The surface this antibody Fv covers on purine nucleoside phosphorylase is made mostly of loops, with some strand residues and a glutamate from a helix. Charged side chains are plentiful there, interspersed with tyrosines, glycines and a tryptophan.

Target sequence: MQYVLISACLLGHPVRYDGRSAPRDHEVLARWRDEGRIVPVCPEVAGGMPIPRPPAEIEPGADAAAVLGGRARVMAVSGEDATVPFVHGAQLALAAARERGIRIAVLKEGSPSCGSGYVYDGSFSGQRQPGVGVTAQLLADAGVRVFSEWQWTEAAACLARLEAGDGL

Starting antibody: VH: QVQLVESGGGVVQPGRSLRLSCAASGFTFKSYEMHWVRQAPGKGLEWVAVILNIFNNTYSVDSVKGRFTISRDNSKNTLFLQMNSLRAEDTAVYYCAKDGVYDSSDRVMDVWGQGTTVTVSS VL: QSVLTQPPSVSAAPGQKVTISCSGSSSNFGGYDFSWYQQLPGTAPKLLIYDNDKRPSGIPDRFSGSKSGTSTTLGITGLQTGDEADYYCGTDNSRTDSVVFGGGTKLTVL

Folding the sequences together gives this model.
């Protein structure tokens, strides 16, 4: 049985920066919950960030690969450097994925940790740019397919192919 | 300033095709999900389709599946709706909408175009 | 068969308060956040309320939203003749990868 790594806020855990959750009730999620295949993760909290916490963005002109490589920072709106807990949380998420042989993750879109299609541009102005979060990047580098909470059907199709022996 | 401008509407006979366009400006188009929403004369809003910002994934209402195709050209900041095998019940004003209110975790259509009218009349 | 039900019409005099209800037909709606859209005659819809009770920039505080269980309510105080419009609730139906709107409510200001 293949396990799936899922952002804890999508499961109803109140771990977002503002203390809220972002629960989803998609039929795929309900099925995977019933099958007992979900491994929850909140990389920011696992890495030591409090709840609540100031929102954070990857600094302007940088990307998650640069953050992981020590060449760029994740900055809170308060001006605090959050790089260490973001990178540590990403490493803990990867360790959890490796422990269970996880090949698929469904992560919260737009997050500087978990985003898979976009992140914010570091200006704290609500401007999106193409990119990935720090955790999403690290998981992808390790061969984990990362989907957002808008791609449950695609994630389920990918999981079905893996369990049929077809590969990614 | 974010702007969405629809075009391509018109009067057509049942069974014919139309292609709608939506020109977007004032935001990073390729980073946002985009929607089509329609409104039949004297009726309410009906969501038609969405296209994601990644992998060109699409979802649509059942009544248009197999007939309508949503697509995008990110190099031209343009959203499209290809409408084939048109029926009288497809008669509506078609709106292009941008999704993505800052700090919302849901699909919320924060900017709308003014719409383009499609009339399917035999 | 998830449906959002709104009254077809409401009316009130200028300066009064009005509420418009939106009820989900399924218990699943208890976990959803709701938005409200205003459509003035002959114009495109405009976002008034998102995440149940938040106002976008430029929306006056006489517009308010609330949620209780599977139901959401738009409140409008200090009614003006310019508020005469159709009002739609909407939600992201994550169960089916779709967006659902209510049938709309015509507000008449008499």
């Amino acid at each position: 049985m293949q396990y799936v790594l899922i952002s804890a806020c999508l499961l109803g855990h109140p771990v977002r920066y503002d203390g809220r959750s972002a629960p989803r009730d998609h039929e795929v999620l309900a099925r995977w919950r019933d099958e007992g295949r979900i491994v929850p993760v909140c990389p920011e909290v696992a890495g030591g960030m409090p709840i609540p916490r100031p929102p954070a963005e990857i600094e302007p002109g940088a990307d998650a690969a640069a953050v992981l490589g020590g060449r760029a920072r994740v900055m809170a709106v308060s001006g605090e450097d959050a790089t260490v807990p973001f990178v540590h949380g990403a490493q803990l998420a990867l360790a959890a994925a490796r422990e269970r042989g996880i090949r698929i993750a469904v992560l919260k879109e737009g997050s500087p940790s978990c985003g898979s299609g976009y992140v914010y541009d570091g200006s704290f102005s609500g401007q999106r740019q193409p990119g990935v979060g720090v955790t999403a990047q690290l998981l992808a580098d390790a061969g984990v397919r990362v989907f957002s909470e808008w791609q449950w059907t695609e994630a389920a199709a990918c999981l079905a192919r893996l369990e049929a022996g077809d590969g990614l | 300033q974010v702007q969405l401008v629809e075009s391509g509407g018109g009067v057509v006979q049942p069974g014919r095709s139309l292609r709608l366009s939506c020109a977007a400006s004032g935001f990073t188009f390729k980073s946002y999900e985009m929607h089509w929403v329609r409104q039949a004369p004297g009726k309410g809003l009906e969501w038609v389709a969405v296209i994601l910002n990644i992998f060109n994934n699409t979802y649509s209402v059942d009544s248009v599946k197999g007939r309508f195709t949503i697509s995008r050209d990110n190099s031209k900041n343009t959203l499209f709706l290809q409408m084939n095998s048109l029926r009288a019940e497809d008669t509506a004003v078609y709106y292009c909408a941008k999704d993505g209110v800052y700090d919302s975790s849901d699909r919320v259509m924060d900017v709308w175009g003014q719409g383009t009218t499609v009339t399917v009349s035999s | 068969q998830s449906v959002l039900t709104q009254p077809p019409s409401v009316s009130a005099a200028p300066g009064q308060k009005v509420t418009i209800s939106c009820s989900g037909s399924s218990s699943n709606f208890g976990g959803y956040d709701f938005s409200w859209y205003q459509q003035l005659p002959g114009t495109a819809p405009k976002l008034l309320i998102y995440d149940n009770d938040k106002r976008p920039s430029g929306i006056p505080d006489r517009f308010s939203g609330s949620k209780s269980g599977t139901s959401t309510t738009l409140g409008i105080t200090g009614l003006q003749t310019g508020d005469e419009a159709d009002y739609y609730c909407g939600t992201d139906n994550s169960r089916t990868d779709s967006v659902v709107f209510g049938g709309g409510t015509k507000l008449t200001v008499l």

Every structure and outcome described here is computed, and none has been measured. Numbering runs sequentially along each chain, and antibody residues are marked heavy or light. Each step makes one substitution in the baseline, the best design so far.

## Step 1: heavy Ser31

What happens on changing heavy serine 31 to alanine? The substitution is computed to be favorable and enters the baseline. Both residues pack against target Arg128 and Gln129 and hydrogen-bond to that arginine through the backbone. The serine hydroxyl appears dispensable, though the unchanged contacts do not explain the gain.

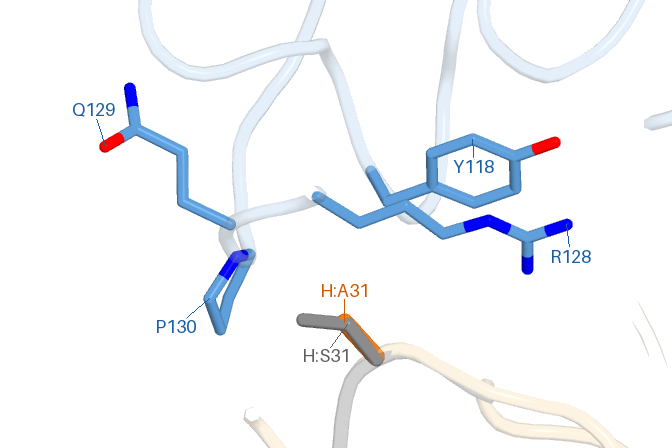
Heavy serine 31 (gray, the old side chain) to alanine (orange, the new one), with target Arg128, Gln129 and Pro130 in blue. In every panel, a dashed line is a polar contact in that particular model; a bond that most other predictions lack is treated as absent in the text.

## Step 2: heavy Asn57

How does heavy asparagine 57 to threonine fare? It is expected to reduce affinity, so asparagine stays. Threonine keeps the hydrogen bonds to target Gln151 and Glu154 but no longer packs against the glutamate, which also loses its bond to heavy Tyr59. A looser hold on this helix residue may be the cost in this baseline.

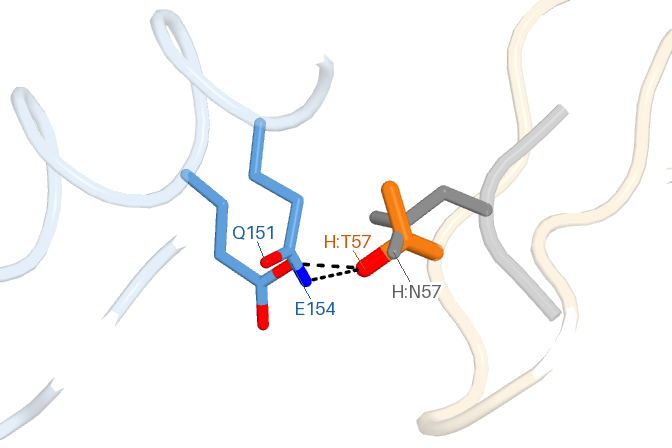
Heavy asparagine 57 to threonine, beside target Gln151 and Glu154.

## Step 3: heavy Ile54

What comes of changing heavy isoleucine 54 to phenylalanine? This is predicted to be damaging and is dropped. Either side chain rests on target Gly117, so the ring finds no new partner, while heavy Asn57 loses its hydrogen bond to target Gln151. The extra bulk may nudge the antibody loop out of place.

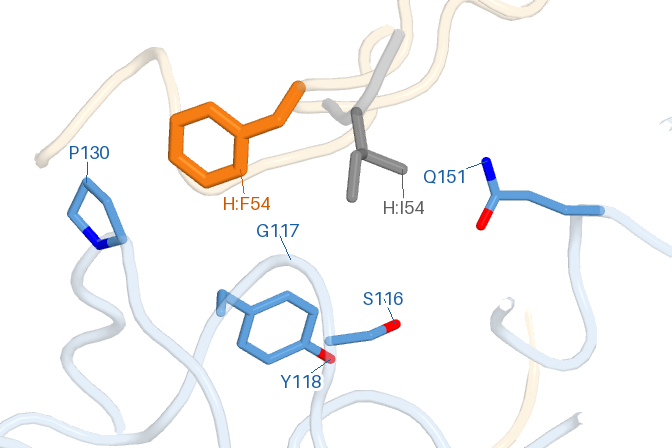
Heavy isoleucine 54 to phenylalanine, with target Gly117, Tyr118 and Gln151.

## Step 4: heavy Ala31

What does heavy alanine 31 to glutamine do? The result is computed to be strongly unfavorable, and alanine remains. Alanine lies against target Arg128 and Gln129, whereas the glutamine variant cannot be placed reliably on the target. A long side chain may not fit so close to this strand.

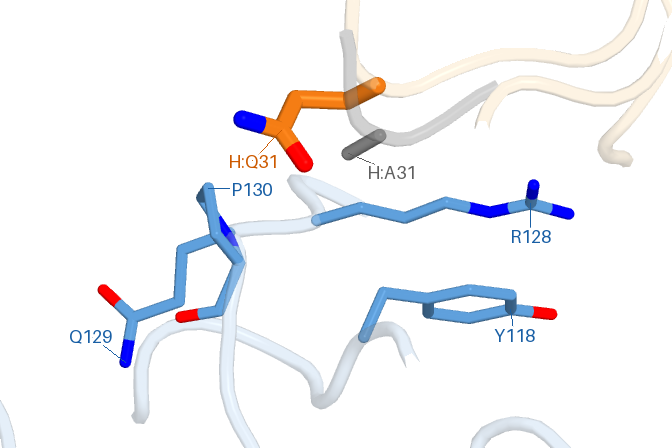
Heavy alanine 31 to glutamine, near target Arg128, Gln129 and Pro130.

## Step 5: light Asp92

How does the interface respond to light aspartate 92 to isoleucine? The substitution is expected to reduce affinity sharply and is discarded. Both residues touch target Trp150, and light Tyr32 and heavy Ala31 even gain packing. However, heavy Leu52 leaves that tryptophan, and heavy Asn57 loses its bond to target Gln151 and its packing on target Glu154. The branched, nonpolar side chain may shift the antibody at the expense of heavy CDR2.

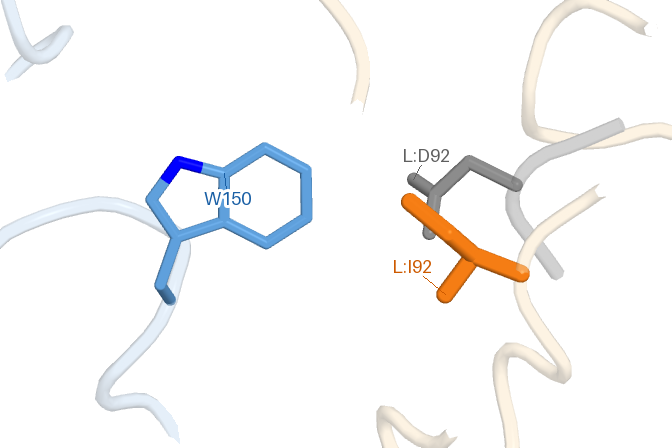
Light aspartate 92 to isoleucine, next to target Trp150.

## Step 6: heavy Asn53

What follows from heavy asparagine 53 to threonine? It is predicted to be severely damaging, so the baseline stands. Asparagine only grazes target Glu109, Gly117 and Tyr118, yet no dependable binding arrangement emerges with threonine. Such faint contacts do not explain the loss; perhaps asparagine supports the shape of its loop.

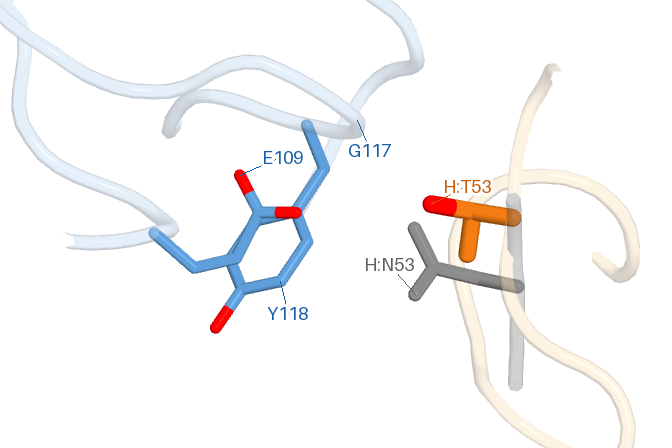
Heavy asparagine 53 to threonine, with target Glu109, Gly117 and Tyr118.

## Step 7: heavy Asp103

What is the effect of lengthening heavy aspartate 103 to glutamate? The change is computed to be unfavorable and is not kept. Aspartate scarcely reaches target Tyr17, while glutamate packs against it, hydrogen-bonds to it and adds a backbone bond to target Arg16. Elsewhere, heavy Glu33 gains a salt bridge with target Arg128 but also comes close to target Glu109. That repulsion might offset the gains, though the contacts give no clear answer.

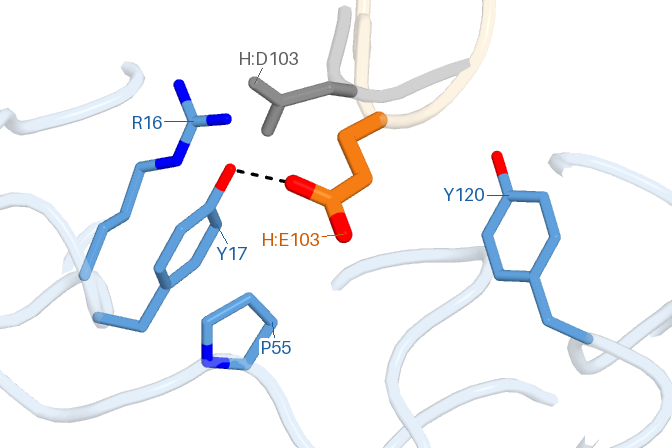
Heavy aspartate 103 to glutamate, beside target Arg16 and Tyr17.

## Step 8: heavy Tyr102

How does heavy tyrosine 102 to valine turn out? It is expected to reduce affinity greatly, and tyrosine is retained. Tyrosine lies against target Tyr120 and Gly126 and hydrogen-bonds to target Glu57. With valine, the antibody's placement becomes uncertain, plausibly because a short aliphatic group cannot span those partners.

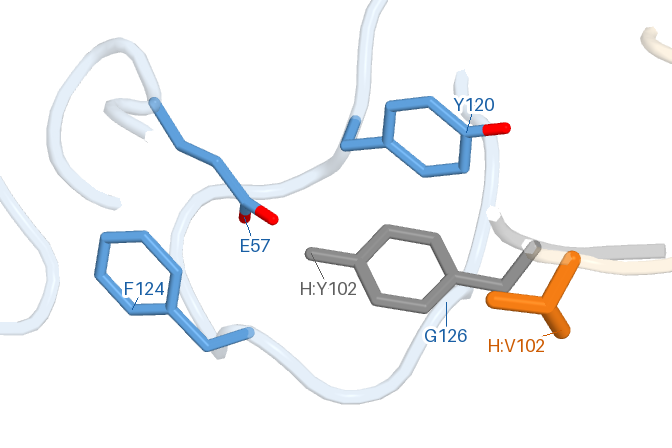
Heavy tyrosine 102 to valine, among target Glu57, Tyr120 and Gly126.

## Step 9: light Asp92

What about light aspartate 92 to glutamate? This substitution is predicted to be damaging and is set aside. The charge and the packing on target Trp150 persist, and new contacts appear, including a salt bridge from heavy Glu33 to target Arg128. These do not account for the loss, but together with the isoleucine result it suggests that both size and polarity matter here.

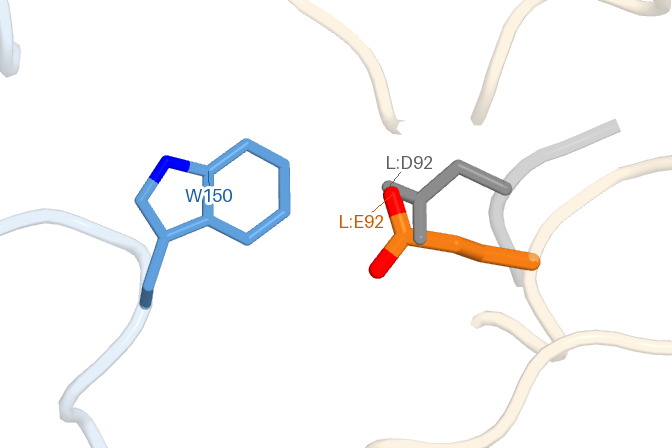
Light aspartate 92 to glutamate, alongside target Trp150.

## Step 10: heavy Ala31

Where does heavy alanine 31 to asparagine lead? The outcome is computed to be highly unfavorable, leaving alanine in place. Alanine's fit against target Arg128 and Gln129 gives way to a complex too uncertain to interpret. With both amides faring poorly, this position seems to have room only for a small residue.

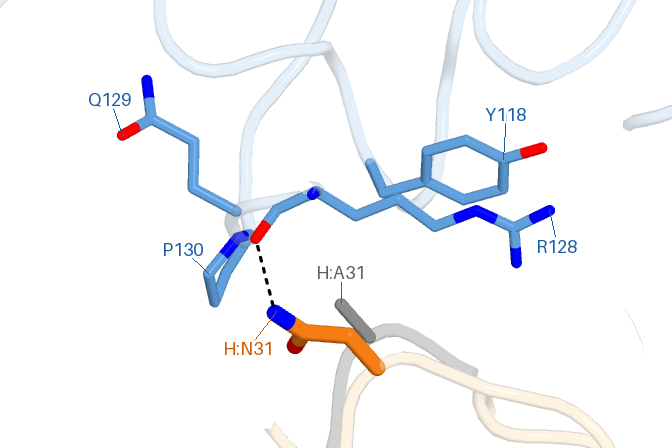
Heavy alanine 31 to asparagine, with target Arg128, Gln129 and Pro130.

## Step 11: light Ser94

What results from light serine 94 to arginine? Arginine is expected to reduce affinity substantially and is not adopted. Serine's hydrogen bond to target Asp25 is replaced by one to the backbone of target Pro23 and by packing on target Arg24. This brings two positive charges together, and their repulsion probably outweighs the new contacts.

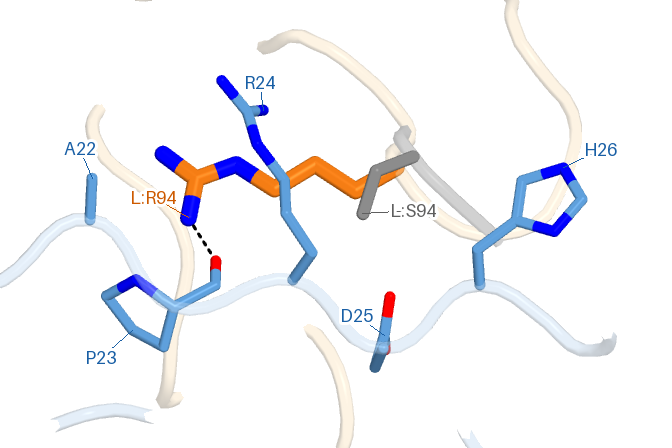
Light serine 94 to arginine, near target Pro23, Arg24 and Asp25.

## Step 12: heavy Tyr102

How does heavy tyrosine 102 to threonine compare with the baseline? It is predicted to be very damaging, so tyrosine stays. Threonine still touches target Gly126 but loses target Tyr120 and Glu57. Heavy Ala31 also gives up its backbone bond to target Arg128, although light Tyr32 gains packing. As with valine, the ring's reach and broad face are probably what is missing.

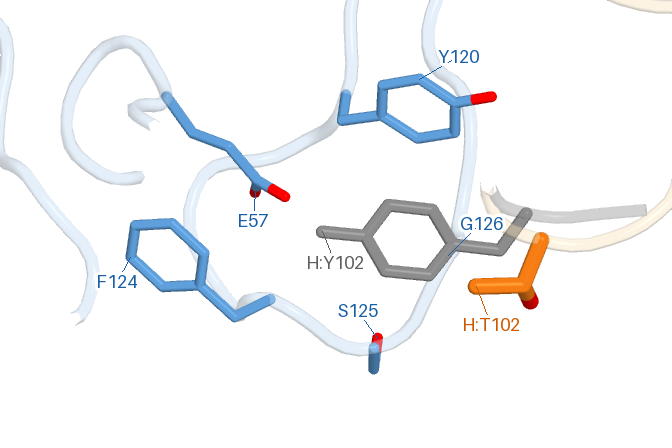
Heavy tyrosine 102 to threonine, with target Glu57, Tyr120 and Gly126.

## Step 13: light Asp97

What happens with light aspartate 97 to threonine? The substitution is computed to be strongly unfavorable and is dropped. Aspartate hydrogen-bonds to target His26, while the threonine variant settles into no trustworthy position. A neutral, branched side chain may be a poor replacement for the carboxylate as the histidine's partner.

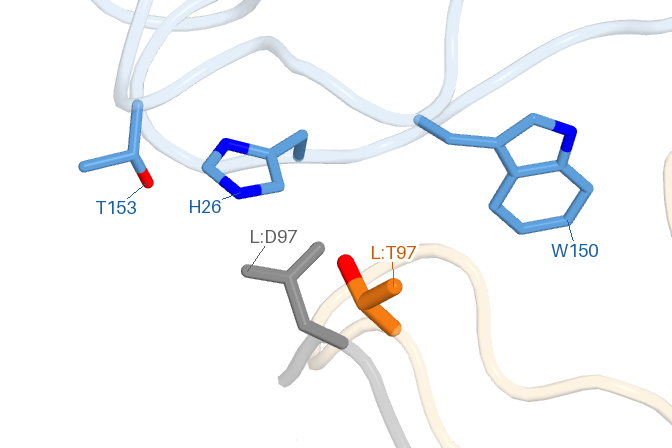
Light aspartate 97 to threonine, beside target His26, Trp150 and Thr153.

## Step 14: light Ser94

What does light serine 94 to histidine do? It is expected to enhance affinity greatly, and it joins heavy Ala31 in the baseline. Histidine trades the hydrogen bond to target Asp25 for packing against target Arg24 and Trp150, while heavy Asp106 loses its salt bridge with that arginine. A flat, mostly neutral ring can lie against both side chains without the repulsion arginine brings, which may more than repay the lost polar contacts.

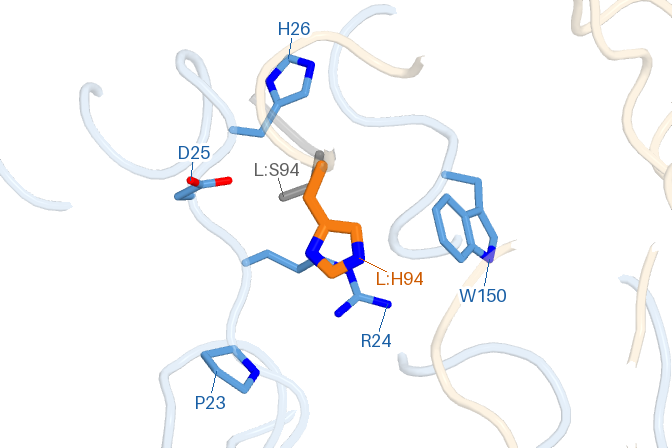
Light serine 94 to histidine, with target Arg24, Asp25 and Trp150.

## Step 15: heavy Val101

What comes of trimming heavy valine 101 to glycine? This is predicted to be severely damaging, and valine is kept. Valine has no consistent contact with the target, yet the glycine variant yields no reliable complex. The cause may be indirect, since glycine could loosen the loop that presents heavy Tyr102.

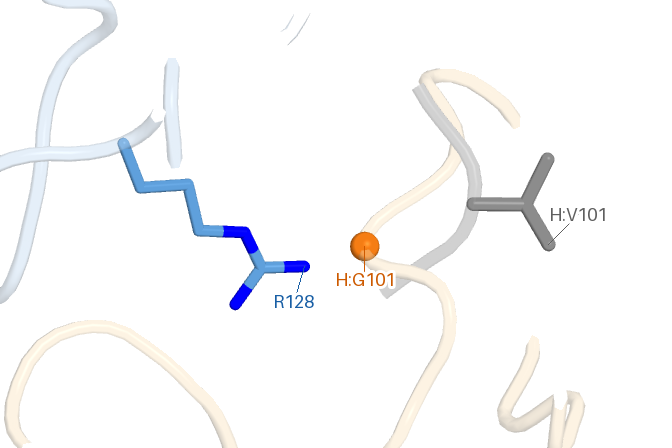
Heavy valine 101 to glycine, overlaid on the baseline's pose, with target Arg128.

## Step 16: heavy Asn57

How does heavy asparagine 57 to threonine fare with light His94 present? It is predicted to be tolerated, with about the same result as the baseline, which stays unchanged. Threonine preserves asparagine's hydrogen bond and packing with target Glu154 and adds a bond to target Gln151. Heavy Leu52 gains packing on that glutamine, while heavy Tyr32 loses a bond to the backbone of target Gly126. The hold on the glutamate survives this time, which may explain the difference from step 2.

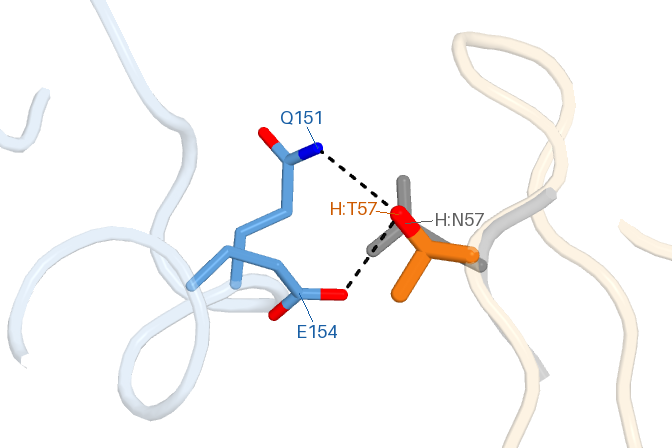
Heavy asparagine 57 to threonine, with target Gln151 and Glu154.

## What the predictions favor

The best design overall carries heavy serine 31 to alanine and light serine 94 to histidine, and is computed to be far more favorable than the starting antibody.

Final antibody: VH: QVQLVESGGGVVQPGRSLRLSCAASGFTFKAYEMHWVRQAPGKGLEWVAVILNIFNNTYSVDSVKGRFTISRDNSKNTLFLQMNSLRAEDTAVYYCAKDGVYDSSDRVMDVWGQGTTVTVSS VL: QSVLTQPPSVSAAPGQKVTISCSGSSSNFGGYDFSWYQQLPGTAPKLLIYDNDKRPSGIPDRFSGSKSGTSTTLGITGLQTGDEADYYCGTDNHRTDSVVFGGGTKLTVL

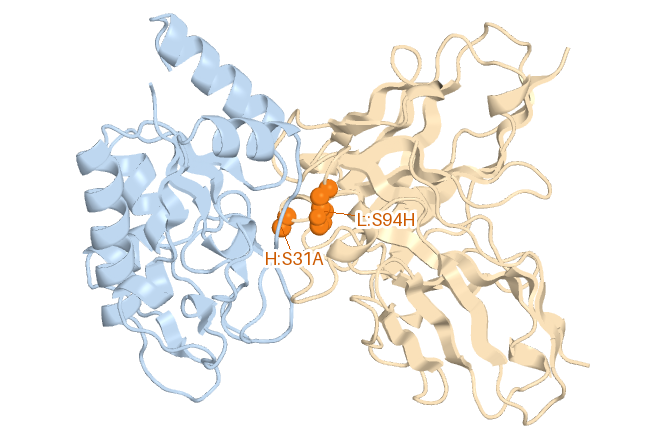
The whole final complex, with the target pale blue, the antibody pale orange and the side chains that differ from the start as orange spheres.

On the heavy chain, the predictions favor a small residue at 31, preferably alanine, close against target Arg128 and Gln129. They favor tyrosine at heavy 102, where one side chain packs on target Tyr120 and Gly126 and reaches target Glu57. Heavy Asn57 and Tyr59 supply hydrogen bonds to target Glu154. Heavy Asn53, which bonds to the backbone of target Gly117 in the final design, and heavy Val101 are both worth keeping, possibly for loop shape.

On the light chain, the preference is for histidine at 94 against target Arg24 and Trp150, and for aspartates at light 92 and 97, beside target Trp150 and His26 respectively.

The predictions argue against positive charge at light 94, added bulk at heavy 31 or 54, short side chains at heavy 102 and glycine at heavy 101. They also disfavor lengthening the aspartates at light 92 and heavy 103, even though doing so adds contacts.